# Designing a nanobody against the toxin RelE3

The target is RelE3, a toxin from Gammaproteobacteria; the sequence used here may be just one domain of the protein.

Target sequence: MATVVYSARALDHLEQAFAFLRRENPRAARESVVAIRSAATLLAAHPLAGRRLHGDIRELVISFGQTGYVALYRFVPARQEIRILAIRHQRELHYRP

The site combines strand residues (V4, V5, Y6, E81) with helical ones, both nonpolar (A8, L11, L14, F18, V33, I36) and polar (D12, E15, Q16, R22, R37, R79). The binder is a 125-residue nanobody, numbered sequentially along its chain rather than by an antibody scheme.

Starting nanobody: QVQLVESGGGLVQAGGSLRLACIASGRTSDLYVMAWFRQAPGKEREFVAAILLRLGTTYYGESVKGRFTISRDNAKNTVYLQMNRLKPEDTAVYFCAARPSLRYPPDAGENYAFWGQGTQVTVSS

Initially, the nanobody's CDR1 reaches target R22, CDR2 meets V5, Y6, I36 and R37, and CDR3 lies along the helix from A8 to F18. All structures and outcomes here come from computation, and none has been measured experimentally.

Each design is made from, and compared with, the best so far, called the incumbent. Mutations always refer to the nanobody.

## L102→Y and Y104→E

With L102→Y and Y104→E in CDR3, predicted affinity is far lower. The original leucine nestles among target L11, L14, E15 and F18, while Y104 only grazes L11. The mutant has no reliable pose. A bulkier ring at 102 or a new charge at 104 could be responsible.

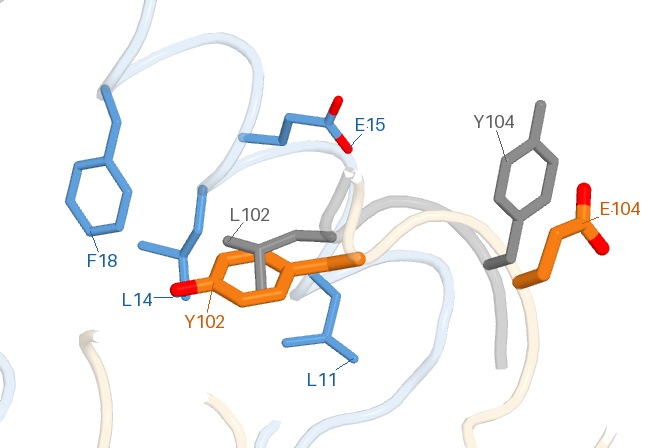
L102→Y and Y104→E near target L11, L14, E15 and F18, with old side chains gray, new ones orange and target residues blue. Only one of the repeated predictions is pictured each time, with dashes for its possible hydrogen bonds; the text counts only contacts that most of the models share.

## T58→I

T58→I, in CDR2, leaves predicted affinity about the same. Either side chain merely brushes target V5, so the added hydrocarbon seems to have little to bury. Elsewhere, binder L102 loses its packing against E15. The incumbent stays.

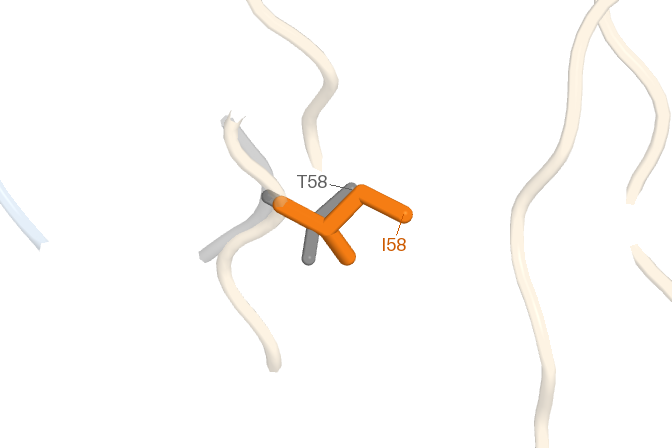
A close-up of T58→I, with no target residue near enough to be drawn.

## R54→I

The modelled interface deteriorates with R54→I in CDR2. Isoleucine keeps the backbone hydrogen bond to target R37 and adds nonpolar contact with F18 and V33. Binder Y32 and L55 also gain packing, but R103 loses its packing against E15, and P105 against A8. Local gains may thus be paid for in CDR3.

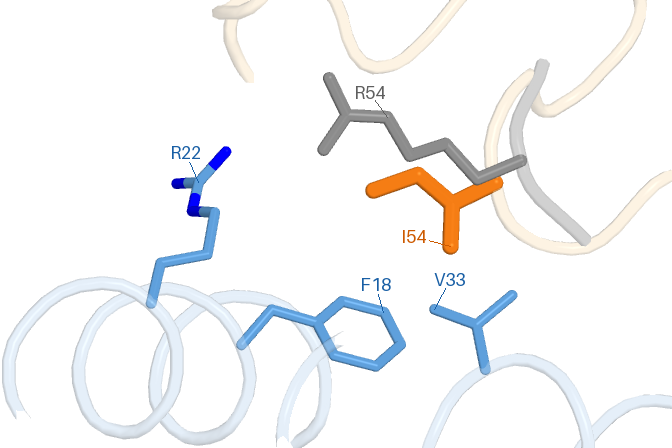
R54→I beside target F18, R22 and V33.

## L52→K and R54→E

Pairing L52→K with R54→E in CDR2 gives a much lower predicted affinity, and no convincing pose remains. Previously, L52 sits at the fringe of target Y6 and L11, and R54 bonds to R37 through backbone. Lysine may be unwelcome near that nonpolar surface, but the two mutations cannot be separated here.

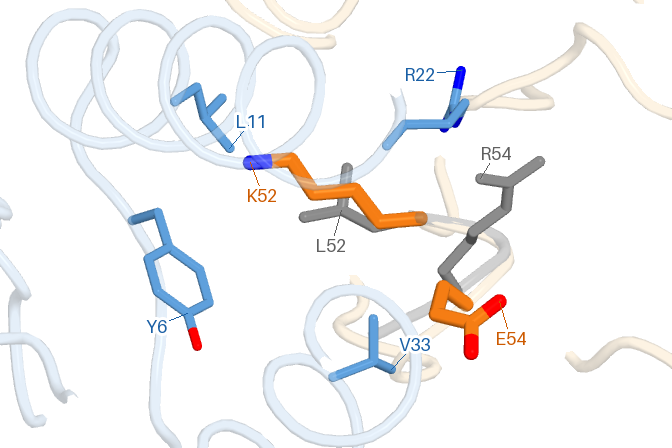
L52→K and R54→E laid onto the earlier pose, with target Y6, L11, R22 and V33.

## L52→W

L52→W alone makes the modelled interface deteriorate sharply. Leucine's light touch on target Y6 and L11 might suggest room to grow, yet tryptophan yields no dependable pose. Perhaps the space is too tight, or leucine supports the shape of CDR2.

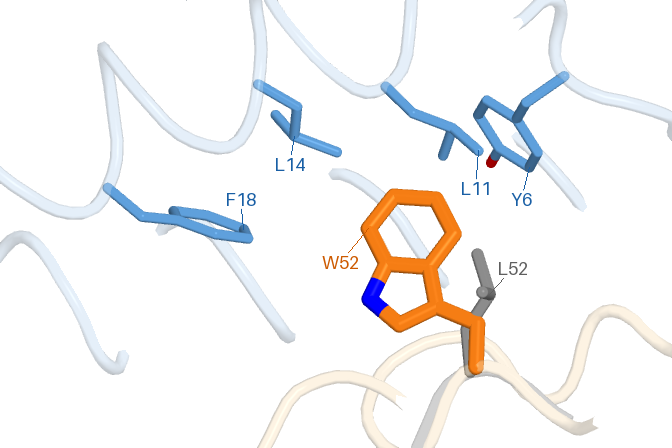
L52→W among target Y6, L11, L14 and F18.

## Y59→H

For Y59→H in CDR2, predicted affinity is far lower. Tyrosine rests against target V5 and hydrogen-bonds to the backbone of Y6. Histidine, shorter and more polar, probably cannot do both jobs, and the complex is no longer placed with confidence.

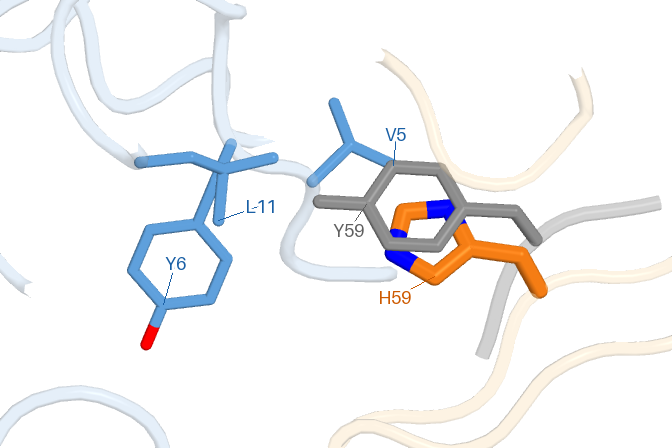
Y59→H next to target V5, Y6 and L11.

## Y32→K

Y32→K in CDR1 gives a higher predicted affinity. Tyrosine's hydrogen bond to target R22 disappears, and lysine makes only glancing contact with E15. Attraction to that acidic residue may help, though so faint a contact does not fully explain the gain. This design becomes the incumbent.

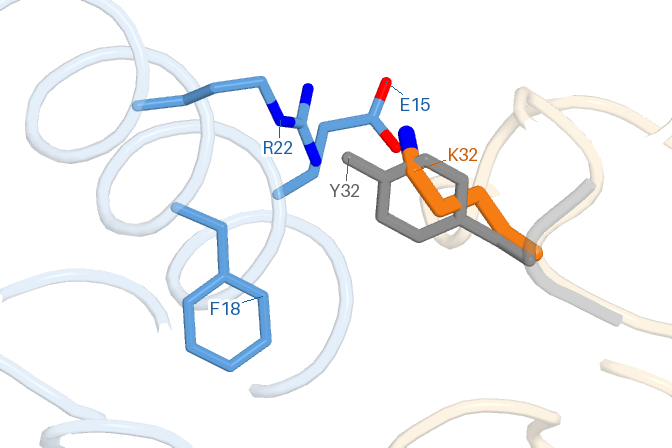
Y32→K with target E15, F18 and R22.

## R54→E and Y104→E

Combining R54→E in CDR2 with Y104→E in CDR3 lowers predicted affinity. E54 forms a salt bridge with target R22 and retains the backbone bond to R37, while E104, like the tyrosine, only skims L11. The contacts do not explain the loss. One possibility is that E104 brings negative charge too near the helix bearing D12 and E15.

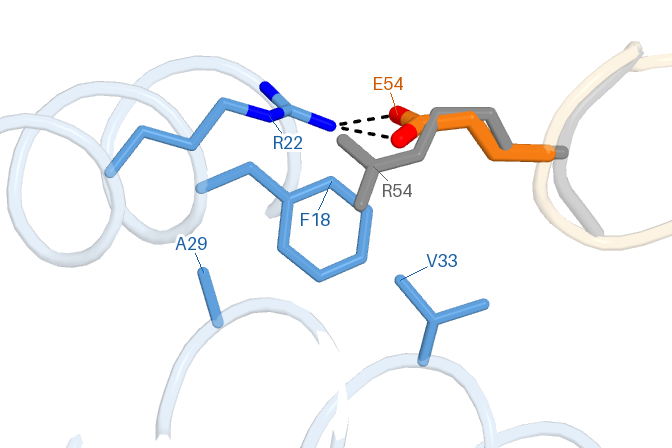
R54→E with target F18, R22, A29 and V33.

## P105→I

The modelled interface deteriorates greatly under P105→I in CDR3. Proline lies against target A8, whereas isoleucine finds no stable contact. Neighbouring P106 loses L11, and CDR2 shifts its contacts with F18 and R37. Proline's rigid ring plausibly holds CDR3 in the shape that fits the helix.

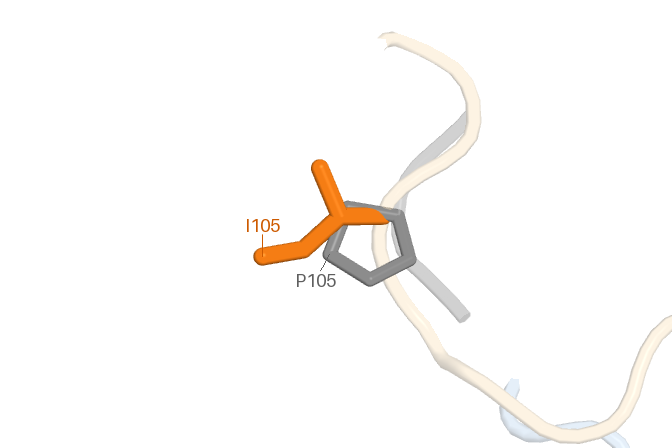
P105→I with the old binder laid onto the new pose, and no target residue close enough to show.

## L55→I

Predicted affinity is much lower with L55→I in CDR2. Leucine fits against target Y6 and I36, but its isomer produces no trustworthy pose. Isoleucine is similarly hydrophobic and branches closer to the backbone, which suggests that exact shape matters here.

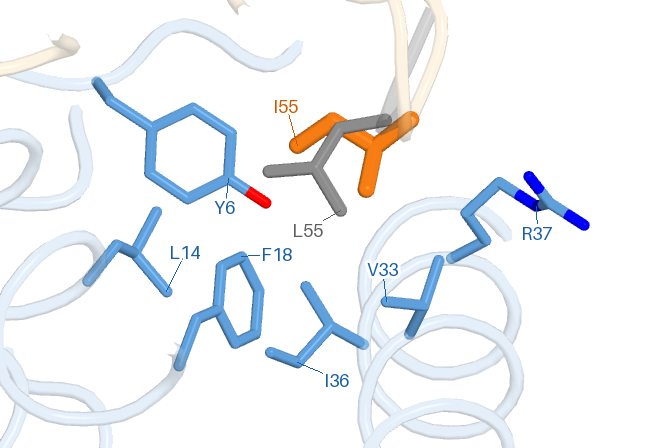
L55→I laid onto the earlier pose, with target residues including Y6, F18 and I36.

## Y59→W

Y59→W causes a large deterioration of the modelled interface, leaving the pose uncertain. Tryptophan offers ample ring surface for target V5, but lacks tyrosine's hydroxyl, the likely partner of the Y6 backbone. Together with the histidine result, this implies that aromaticity alone is insufficient.

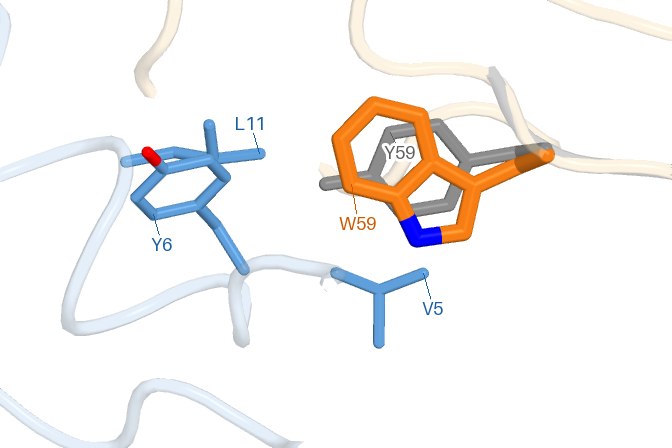
Y59→W laid onto the earlier pose, beside target V5, Y6 and L11.

## L102→E

With L102→E, predicted affinity falls a long way. The incumbent's leucine contacts target L11, E15 and F18; glutamate gives no credible pose. A carboxylate here would presumably shed water to enter a largely nonpolar patch, and face the like charge of E15 as well.

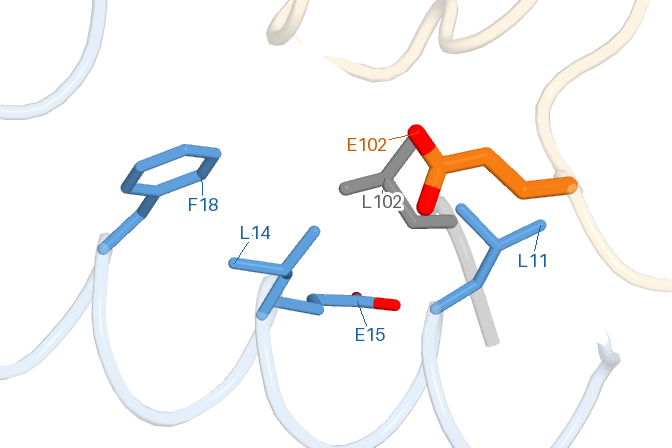
L102→E among target L11, L14, E15 and F18.

## Y104→G

The modelled interface improves with Y104→G. Where tyrosine grazes target L11, glycine comes lightly against A8, L11 and D12. Binder K32 gains a salt bridge to E15, although S101 loses its hydrogen bond to E15 and R103 its salt bridge to D12. Removing the ring may let CDR3 settle more comfortably along the helix. The new incumbent carries K32 and G104.

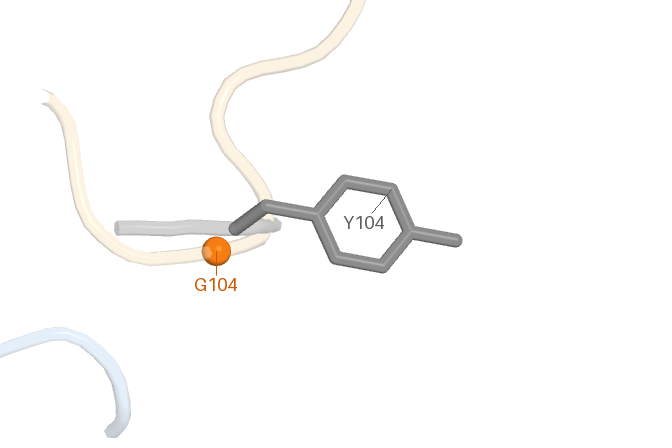
A close-up of Y104→G, with no target residue within drawing range.

## L55→F and L102→F

Introducing L55→F and L102→F together leaves predicted affinity far lower. Position 55 trades target Y6 and F18 for L14 and V33, keeping I36. Position 102 gives up L14 and F18 and picks up A8. Binder R54 exchanges its backbone bond to R37 for a salt bridge to E15, and R103 loses packing against the helix. The larger rings appear to displace the loops, though neither can be blamed individually.

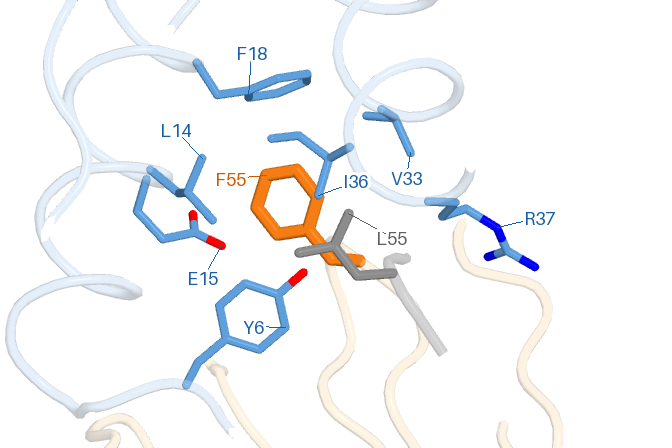
L55→F surrounded by target Y6, L14, E15, F18, V33, I36 and R37.

## L55→E

Under L55→E, the modelled interface deteriorates severely. Leucine is cradled by target Y6, F18 and I36, and with glutamate the pose becomes unreliable. Nearby R37 evidently does not compensate for placing a charge in this hydrophobic cluster.

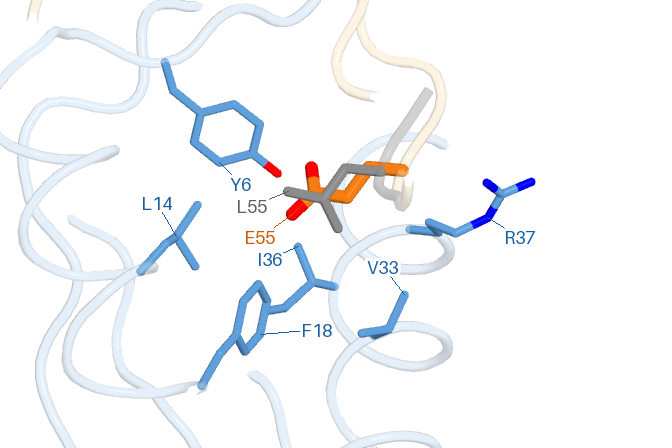
L55→E laid onto the earlier pose, near target Y6, F18, I36 and R37.

## S101→G and L102→N

The CDR3 pair S101→G and L102→N yields a much lower predicted affinity, with no well-defined pose. In the incumbent, S101 hardly meets target E15, while L102 engages L11, L14, E15 and F18. Polar asparagine is the likelier culprit, given the glutamate result at 102, but glycine could also loosen the loop.

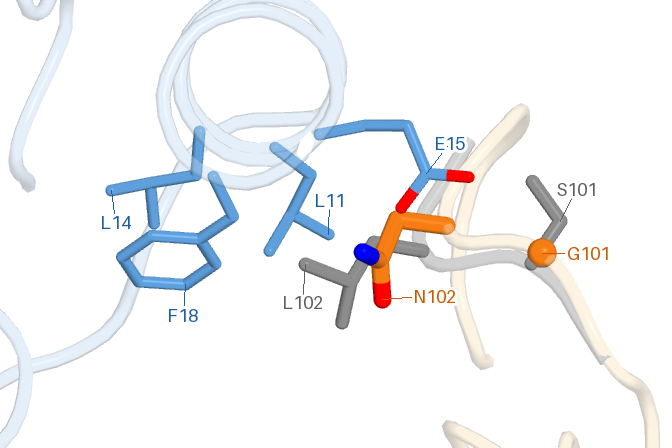
S101→G and L102→N laid onto the earlier pose, with target L11, L14, E15 and F18.

## T57→V

Predicted affinity is lower for T57→V in CDR2. Both residues lie against target V5 and Y6, so the contacts offer no explanation. Valine has nearly the same shape as threonine, and the missing hydroxyl may matter for solvation or loop structure.

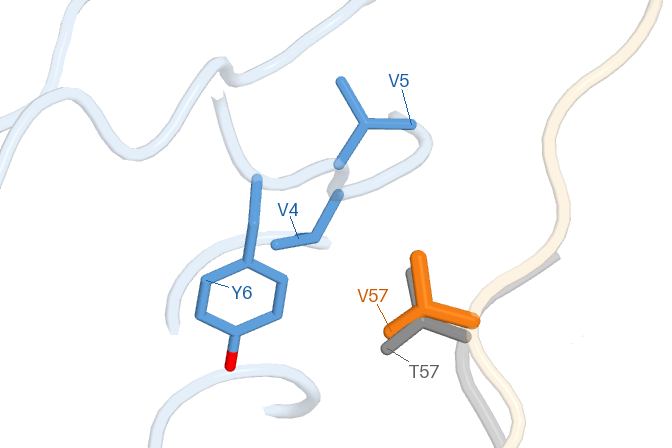
T57→V alongside target V4, V5 and Y6.

## R54→E and T58→L

With R54→E and T58→L in CDR2, the modelled interface improves. The incumbent's R54 touches target F18 but sits near the like-charged R22. Glutamate turns that repulsion into a salt bridge, contacts V33 and keeps the backbone bond to R37. Binder L55 also gains a backbone bond to R37, while L52 loses its packing against L11. L58, like threonine, only brushes V5.

Charge reversal is the plausible cause, but R54→E is never tested alone, and it fares badly with its earlier partners. Both mutations join the incumbent.

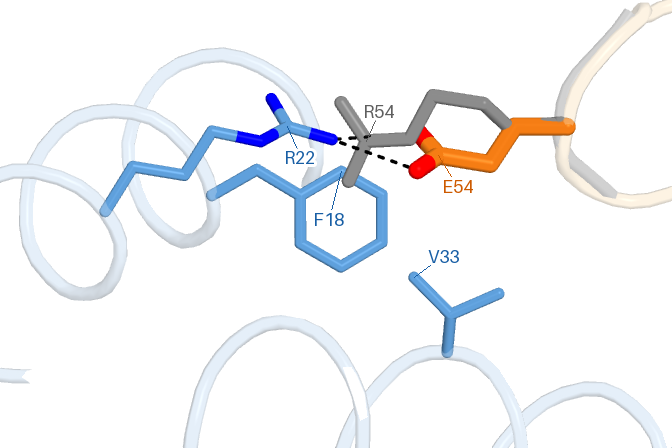
R54→E beside target F18, R22 and V33.

## L55→P and G104→A

L55→P in CDR2 with G104→A in CDR3 makes predicted affinity far lower, and no pose is convincing. In the incumbent, L55 contacts target Y6, F18 and I36 and bonds through backbone to R37, while G104 makes a backbone hydrogen bond to D12. Proline would alter both packing and backbone geometry, and alanine might crowd the helix. Either could be enough.

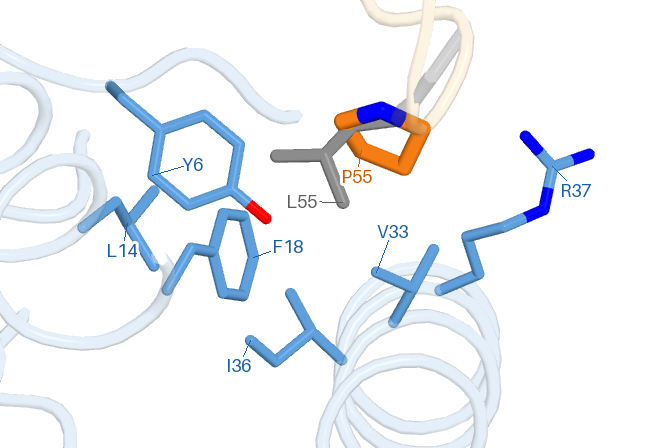
L55→P laid onto the earlier pose, with target residues including Y6, F18, I36 and R37.

## What RelE3 wants from a binder

The best design carries Y32→K, R54→E, T58→L and Y104→G. Its predicted affinity is far higher than that of the starting nanobody, and its interface is modelled with confidence.

Final nanobody: QVQLVESGGGLVQAGGSLRLACIASGRTSDLKVMAWFRQAPGKEREFVAAILLELGTLYYGESVKGRFTISRDNAKNTVYLQMNRLKPEDTAVYFCAARPSLRGPPDAGENYAFWGQGTQVTVSS

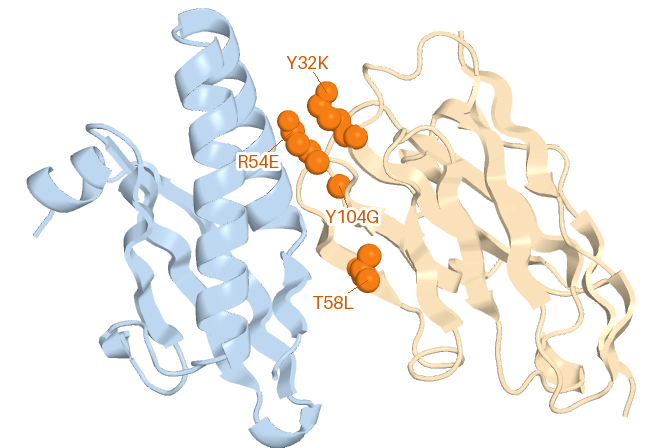
The whole final complex, with the target pale blue, the binder pale orange and the changed side chains as orange spheres.

The predictions favor a closely fitted hydrophobic centre, with binder L55 against target Y6, F18 and I36, and binder L102 against L14, E15 and F18. Along the target strand, they favor tyrosine at 59, which combines packing with a hydrogen bond, and threonine at 57. Position 58 looks tolerant.

In CDR3, the preferred arrangement is glycine at 104, close enough to bond to target D12, followed by prolines that meet A8 and L11. Around the rim, binder E54 pairs with target R22, and framework E62 with R79. Lysine is favored over tyrosine at 32, though its reason is uncertain, since in the final model it lies near the like-charged R22.

The predictions argue against charged or reshaped side chains at 55 and 102, tryptophan at 52, other rings at 59 and isoleucine at 105. Glutamate at 104 is suspect, though never tested alone. On this surface, the models reward precise fit and suitable charge over added hydrophobic bulk.